Mutations in a minibinder against a 4-oxalocrotonate tautomerase-like protein

The target is a 4-oxalocrotonate tautomerase-like domain-containing protein from Rhizobiaceae, possibly represented here by a single domain.

Target sequence: MPFLHIRLAGRTLTDGERLHLQDEATRLAVTLLGKRAEATAVLVEGTPIADWTIGARRQKVAGHFEILISEGTNTAEEKARFITAAYALLEETLGAHLDPVTYVVIRDIAMDSWGYGGQTQESRRVAVAA

Starting 88-residue binder: SLLEEEQDAQWDVAFFIHLIKKIHPLPEDDENYKEAKKINEKAFEYRRKFFDSKDEKEKKKLLEEVLKLRKEALELFKKVLKEVEENQ

A model of the two together, with the target as the first chain:
Amino acid sequence: MPFLHIRLAGRTLTDGERLHLQDEATRLAVTLLGKRAEATAVLVEGTPIADWTIGARRQKVAGHFEILISEGTNTAEEKARFITAAYALLEETLGAHLDPVTYVVIRDIAMDSWGYGGQTQESRRVAVAA
Amino acid sequence: SLLEEEQDAQWDVAFFIHLIKKIHPLPEDDENYKEAKKINEKAFEYRRKFFDSKDEKEKKKLLEEVLKLRKEALELFKKVLKEVEENQ
């Protein structure tokens, strides 16, 4: 049920590399956060490297990793492990020029403030619970 | 599968906490809420061990323990919600 948004710049991924990144991101959500693979959505988006700075300096490559999850479903420890692994995945993907000031963001979303299939996460559970 | 059952149970726990927080004025002062939270914290400790284990027999046993603790916490959270609703 998470949504993962991976923004990359400075490299053009082949189809195989992009699929590998999407598969690995899904595996991290499953194995570190206990999410269901079939409900994990991943968007990989390329952005122009010229649009990025760190410390007001141009970068050779850049990345950002955001994940949306339901509040209360993961601990601080699980989130810390995910941040470490997601950063490592970005570094694997973009290479050694990746600046360590590269953010991985986990957003806890209240269950009545997001959803899929046209329903809030809250309303989906109410509809299933008998 | 056992994994799907645990995932559903964890979702249910998070859902009931969400509902309790919407209507309970001071959940951190509620003794049953605190106890349910402690049980759920224990479940997360076993879940971490489950993720770390490389032995499939051990992983199954750990996951069974996680599920047991989730169900215990869930029943207590349900009790908390019912009591708060009755006092509204």
């Amino acid at each position: 049920m998470p949504f993962l948004h991976i923004r990359l710049a400075g490299r053009t991924l082949t189809d195989g590399e992009r699929l590998h990144l999407q598969d690995e991101a899904t595996r991290l959500a499953v194995t570190l956060l206990g999410k269901r693979a079939e409900a994990t959505a991943v968007l990989v988006e390329g952005t122009p490297i010229a649009d990025w700075t760190i410390g007001a300096r141009r970068q050779k490559v850049a990345g950002h990793f955001e994940i949306l999850i339901s509040e209360g479903t993961n601990t601080a420890e699980e989130k810390a492990r995910f941040i470490t692994a997601a950063y490592a995945l970005l570094e694997e993907t973009l290479g050694a020029h990746l600046d360590p000031v590269t953010y991985v963001v986990i957003r806890d979303i209240a269950m009545d403030s997001w959803g899929y299939g046209g329903q809030t996460q809250e309303s989906r559970r109410v509809a299933v619970a008998a | 599968s056992l994994l799907e059952e645990e995932q559903d149970a964890q979702w249910d726990v998070a859902f009931f906490i969400h509902l309790i927080k919407k209507i309970h004025p001071l959940p951190e002062d509620d003794e049953n809420y605190k106890e349910a939270k402690k049980i759920n914290e224990k479940a997360f400790e076993y879940r971490r061990k489950f993720f770390d284990s490389k032995d499939e027999k051990e992983k199954k046993k750990l996951l069974e323990e996680v599920l047991k603790l989730r169900k215990e916490a869930l029943e207590l959270f349900k009790k908390v919600l019912k009591e708060v609703e009755e006092n509204q």

The site spans helices and loops. Binder helix 1 lies along target Arg36, Thr73, Met111, Asp112 and the helix bearing Glu122, Arg125 and Val126. Binder helix 2 faces target Thr31, Gly34, Glu77, Glu78 and Arg81. All structures and outcomes here come from computation, and no affinity is measured. Each design mutates the best binder so far, the incumbent, and is compared with it.

1. Gln10Val with His18Tyr is expected to give a stronger binder. In helix 1, Val10 packs against target Thr73, which the glutamine only grazes. Tyr18 keeps the histidine's hydrogen bond to target Glu122 and adds one to Asp112, plausibly through its longer reach. Either mutation could account for the gain, and both pass into the new incumbent.

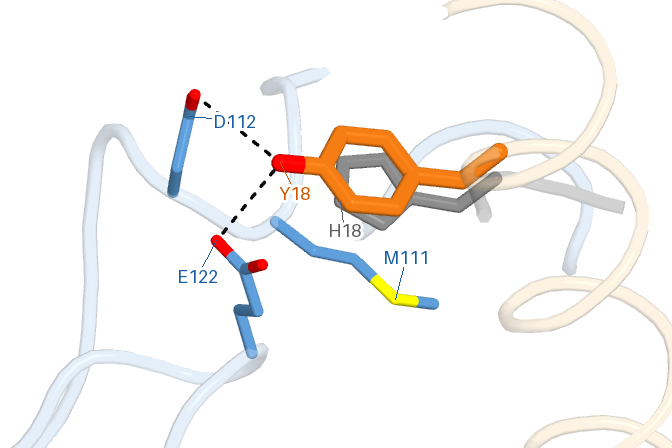
His18Tyr beside target Met111, Asp112 and Glu122, with the old side chain gray, the new one orange and target residues blue. Here and below, any dashes link polar atoms that lie close in one sampled model; the text follows the consensus of the predictions, so the two can differ.

2. The design with Tyr18Asn and Arg47Lys is expected to be a weaker binder. The shorter Asn18 leaves target Asp112 and Glu122 and hydrogen-bonds to the Glu71 backbone. In helix 2, Arg47 forms a salt bridge with target Glu78 and a hydrogen bond to the Thr73 backbone, whereas lysine finds no stable partner despite its matching charge.

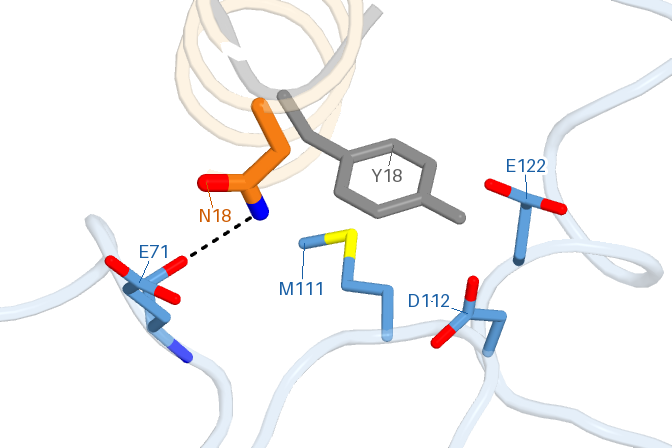
Tyr18Asn with target Glu71, Met111, Asp112 and Glu122.

3. Arg47Lys with Phe51Leu is also expected to be a weaker binder. Lys47 again forfeits the arginine's bonds and merely brushes target Gly34. Phe51 covers target Thr31 and Gly34, but leucine reaches only Thr31. A flat ring may fit better against glycine's exposed backbone.

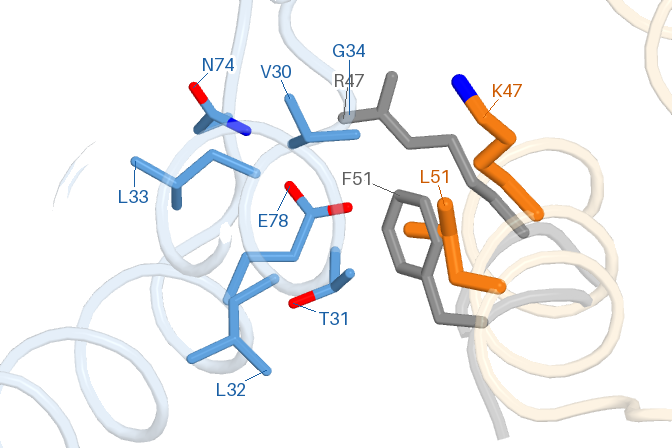
Phe51Leu and Arg47Lys near target Thr31, Gly34 and Glu78.

4. Phe15Tyr and Arg48Tyr leave expected binding about the same, and the incumbent stays. Tyr15 retains packing on target Met111 and Arg125 but loses Glu122 and Val126. Tyr48 still lies against target Glu77 and Arg81, giving up a salt bridge to the former while removing a like charge near the latter. These effects may offset each other.

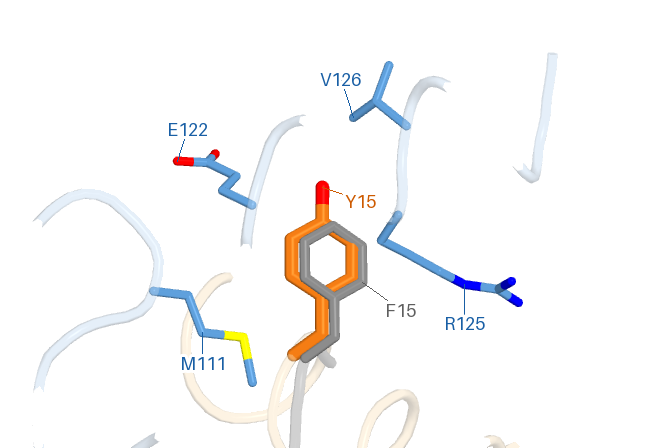
Phe15Tyr with target Met111, Glu122, Arg125 and Val126.

5. With Ala14His and Lys21Gln, the design is expected to be a far weaker binder. In the incumbent, Ala14 sits against target Gly72 and Lys21 pairs with target Glu71. The variant cannot be placed on the target with confidence, so its contacts are unknown. Histidine may crowd the Gly72 loop.

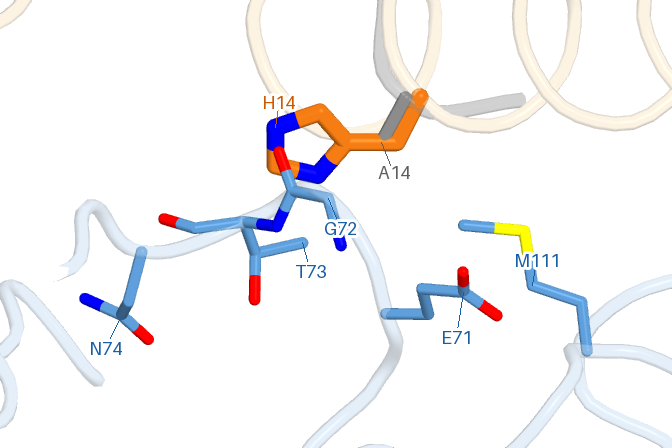
Ala14His, laid onto the earlier design's pose, near target Glu71, Gly72 and Thr73.

6. Ala14Phe with Tyr18His is likewise expected to be a far weaker binder. Phe14 touches target Gly72 and Thr73, while His18 keeps a hydrogen bond to Glu122 but loses Asp112. Both designs with a ring at position 14 fare badly, suggesting limited room, although neither tests that mutation alone.

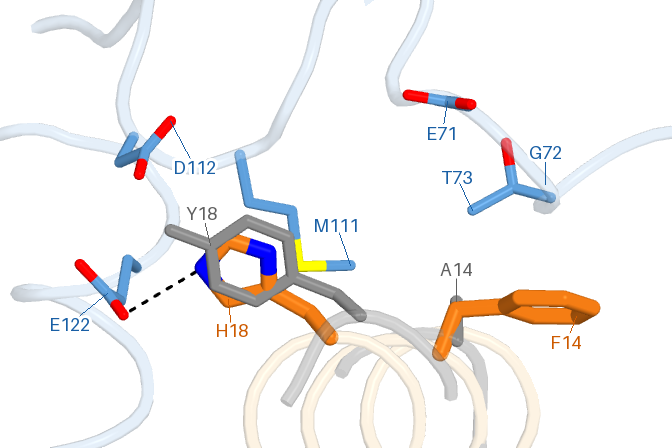
Tyr18His and Ala14Phe near target Gly72, Thr73, Asp112 and Glu122.

7. A weaker binder is expected from Phe15Gly and Phe51Tyr. Glycine removes the ring that covers target Met111, Glu122, Arg125 and Val126, and may also loosen helix 1. Tyr51 here keeps target Thr31 but not Gly34. The lost packing at position 15 seems the likelier cost.

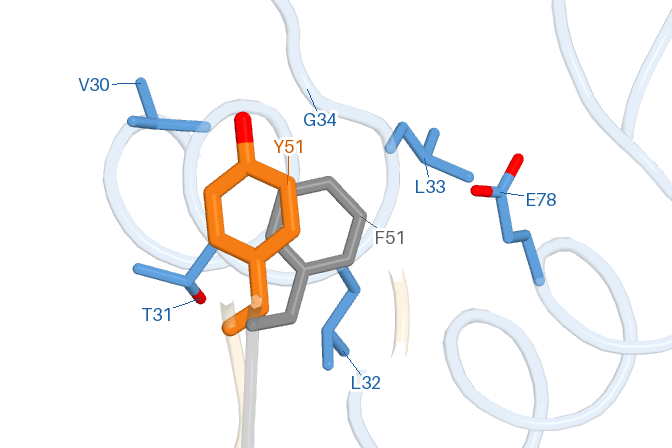
Phe51Tyr near target Thr31, Gly34 and Glu78.

8. Asp12Leu with Tyr18Ala is expected to bind about as well as the incumbent and is not kept. Leu12 loses the salt bridge to target Arg125, and Ala18 loses the hydrogen bonds to Asp112 and Glu122. Binder Phe51 gains contact with target Glu78, but the contacts do not explain why these losses cost so little.

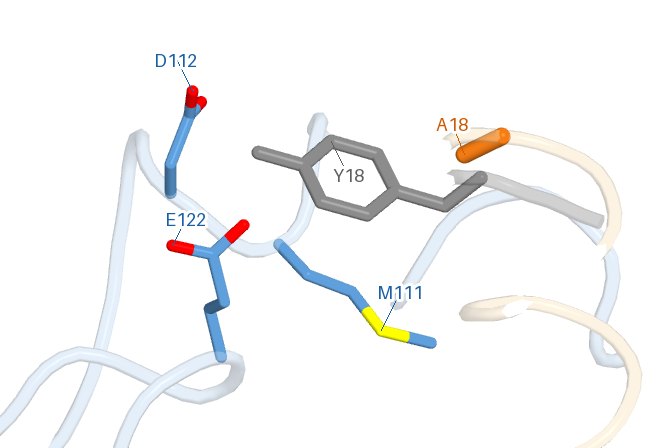
Tyr18Ala with target Met111, Asp112 and Glu122.

9. Arg48Gln with Phe51His is expected to be a weaker binder. Gln48 stays against target Glu77 and Arg81 without the salt bridge. His51 trades packing on target Thr31 and Gly34 for a hydrogen bond to the Thr31 backbone. That bond may not compensate for a smaller, more polar ring.

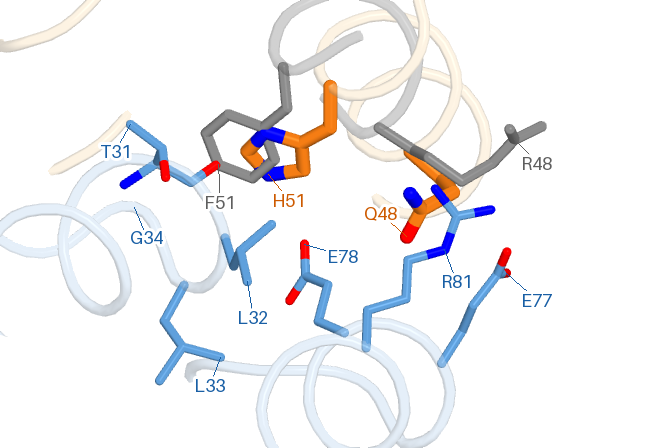
Phe51His and Arg48Gln near target Thr31, Gly34, Glu77 and Arg81.

10. Combining Arg48Tyr and Phe51Arg is expected to give a far weaker binder. Tyr48 exchanges the salt bridge to target Glu77 for a hydrogen bond to Thr75. Arg51 leaves target Thr31 and Gly34 and lies against the similarly charged Arg81. Since design 4 tolerates Tyr48, Arg51 is the more probable cause.

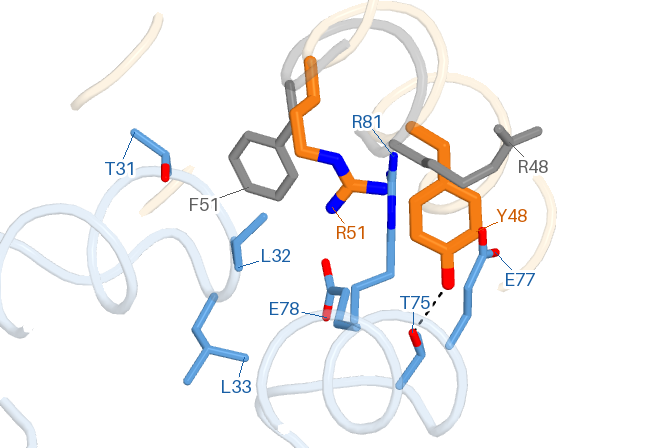
Phe51Arg and Arg48Tyr near target Thr31, Thr75, Glu77 and Arg81.

11. Arg47Asn with Phe51Tyr brings little change in expected binding, so the incumbent remains. Asn47 loses the arginine's bonds and only skims target Glu78, while Tyr51 preserves packing on Thr31 and Gly34. Arg47 is therefore replaceable in this pairing, though the contacts do not show why.

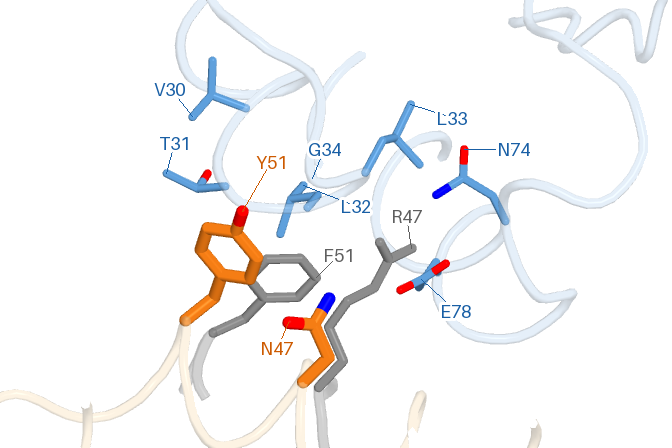
Phe51Tyr and Arg47Asn near target Thr31, Gly34 and Glu78.

12. The design carrying Gln7Asp and Arg47Leu is expected to be a far weaker binder. In helix 1, Asp7 replaces a hydrogen bond to target Arg36 with a salt bridge. Leu47 loses the bonds to target Glu78 and Thr73. A nonpolar side chain may suit this polar patch poorly, but Asp7 could also contribute despite its new charge pair.

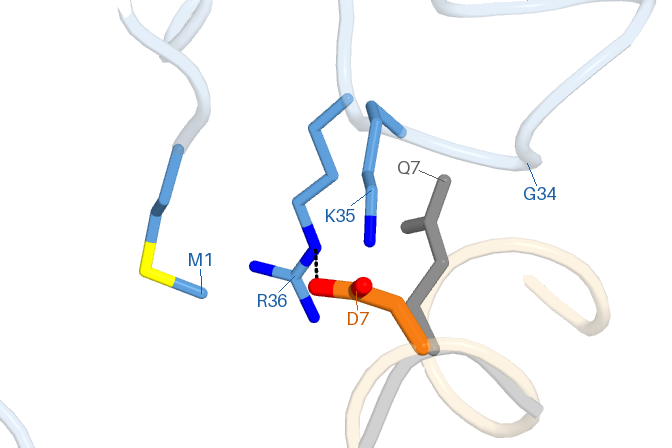
Gln7Asp near target Gly34, Lys35 and Arg36.

13. Gln7Leu with Tyr18Asp is expected to be a weaker binder. Leu7 packs on target Arg36 but cannot hydrogen-bond to it through its side chain. Asp18 loses the tyrosine's contacts and brings negative charge near target Glu122. Because design 8 tolerates alanine here, repulsion may matter more than the lost bonds.

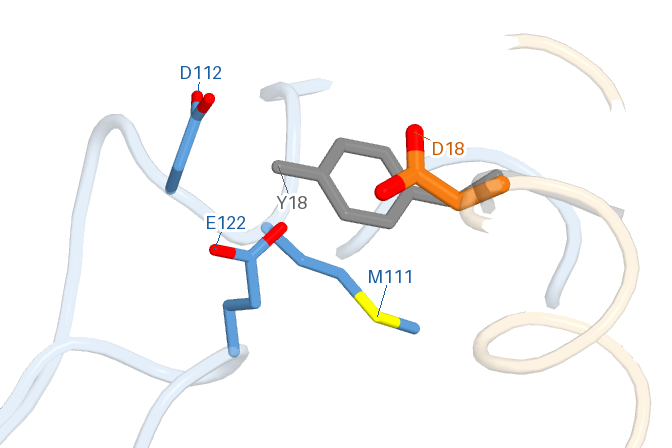
Tyr18Asp with target Met111, Asp112 and Glu122.

14. A far weaker binder is expected from Lys22Gly and Arg47Ala. Neither new residue holds a steady contact, and the salt bridges from binder position 22 to target Glu122 and from position 47 to Glu78 disappear. Both helices thus lose an attachment, and glycine may further destabilize helix 1.

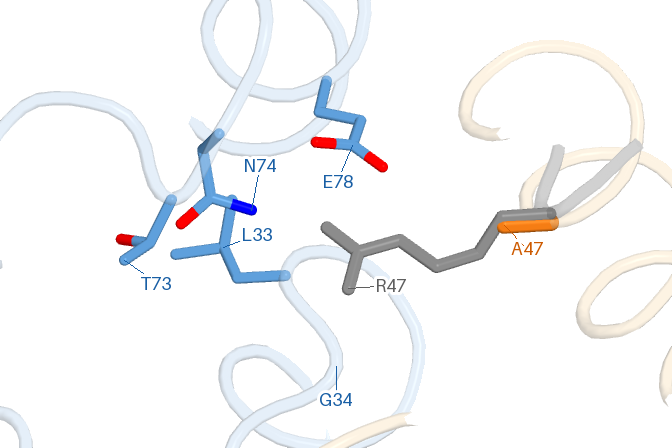
Arg47Ala near target Thr73, Asn74 and Glu78.

15. Trp11Glu with Phe51Tyr is expected to be a stronger binder and becomes the incumbent. Glu11 keeps the tryptophan's packing on target Met1 and Arg125 but gives up Ser70, Met111 and Gln121. Binder Asp8 gains a salt bridge to target Arg125, and Tyr51 covers Thr31 and Gly34 as phenylalanine does. A smaller, acidic residue may suit the surroundings of Arg125, although its effect is not isolated.

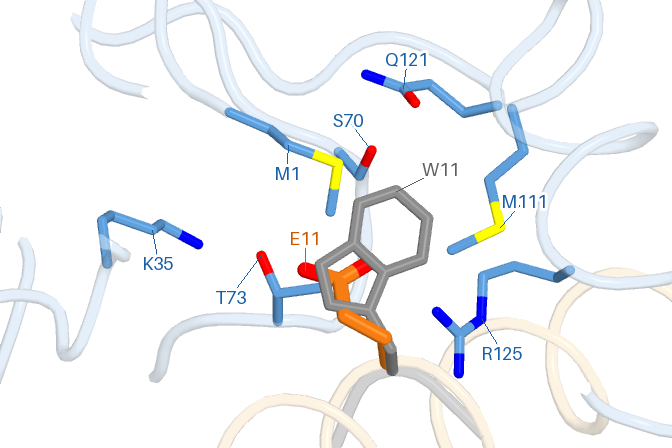
Trp11Glu near target Met1, Ser70, Met111, Gln121 and Arg125.

16. Leu62Tyr and Leu81Tyr are expected to yield a stronger binder, and both are carried forward. These helix 3 positions make no steady target contact before or after mutation. Binder Lys21 regains a salt bridge to target Glu71 that is absent in design 15, while binder Gln7 loses its hydrogen bond to Arg36. Any benefit is presumably indirect.

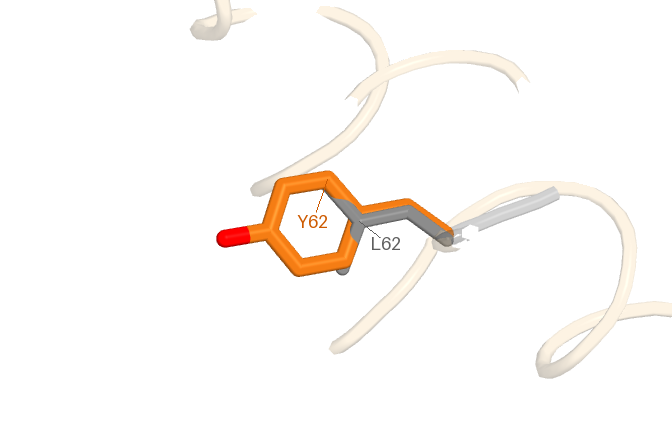
Leu62Tyr, with no target residue close enough to be drawn.

17. Val66Ala with Lys71Glu is expected to be a weaker binder and is not kept. These helix 3 positions also lack steady target contacts. The start of helix 1 rearranges, gaining packing on target Thr31 and Gly34 but losing the backbone hydrogen bonds from binder Glu4 to Arg36 and from Asp8 to Arg125. How the mutations cause this is unclear.

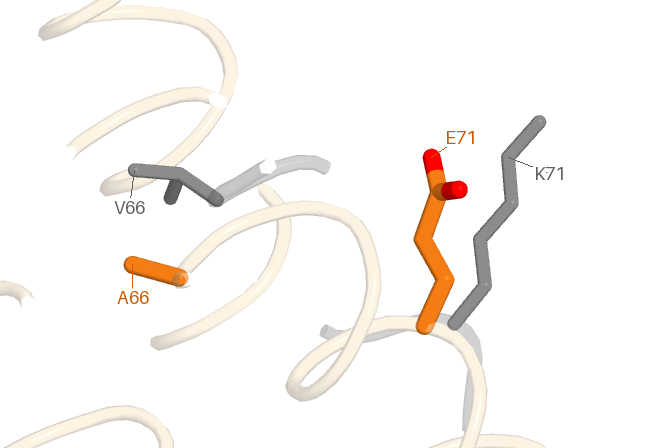
Val66Ala and Lys71Glu, with no target residue close enough to be drawn.

Design 16 is the best overall, carrying Gln10Val, Trp11Glu, His18Tyr, Phe51Tyr, Leu62Tyr and Leu81Tyr. Its predicted interface is confident, and it is expected to be a far stronger binder than the starting design.

Final sequence: SLLEEEQDAVEDVAFFIYLIKKIHPLPEDDENYKEAKKINEKAFEYRRKFYDSKDEKEKKKYLEEVLKLRKEALELFKKVYKEVEENQ

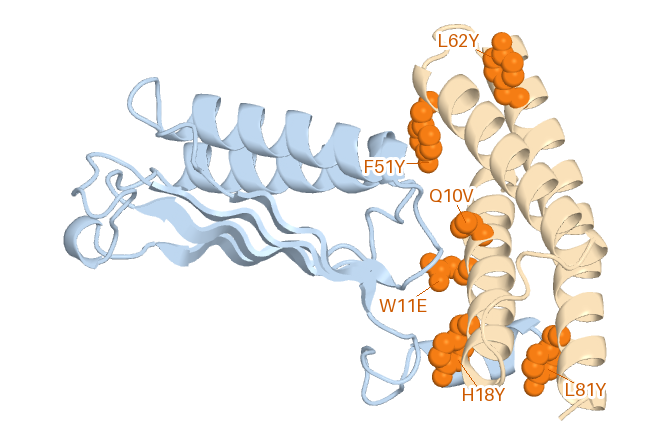
The final complex, with the target pale blue, the binder pale orange and side chains that differ from the start as orange spheres.

Because the mutations come in pairs, preferences at single positions remain inferences. On binder helix 1, the predictions favor acidic residues at 8, 11 and 12 around target Arg36 and Arg125, valine at 10 against Thr73, and a small residue at 14 against Gly72. They favor an aromatic ring at 15 over target Met111 and Arg125, with Tyr18 and Lys22 facing the acidic Asp112 and Glu122 patch, although Asp12 and Tyr18 can be replaced together at little predicted cost.

On helix 2, the predictions favor phenylalanine or tyrosine at 51 over target Thr31 and Gly34. Arg47, Arg48 and Asp52 complement target Glu78, Glu77 and Arg81, respectively, and binder Phe44 packs on Thr73, Thr75 and Glu78. Asparagine at 47 and tyrosine at 48 are each tolerated in one pairing. The predictions disfavor designs with a ring at 14, glycine at 15 or 22, aspartate at 18, lysine, leucine or alanine at 47, or leucine, histidine or especially arginine at 51.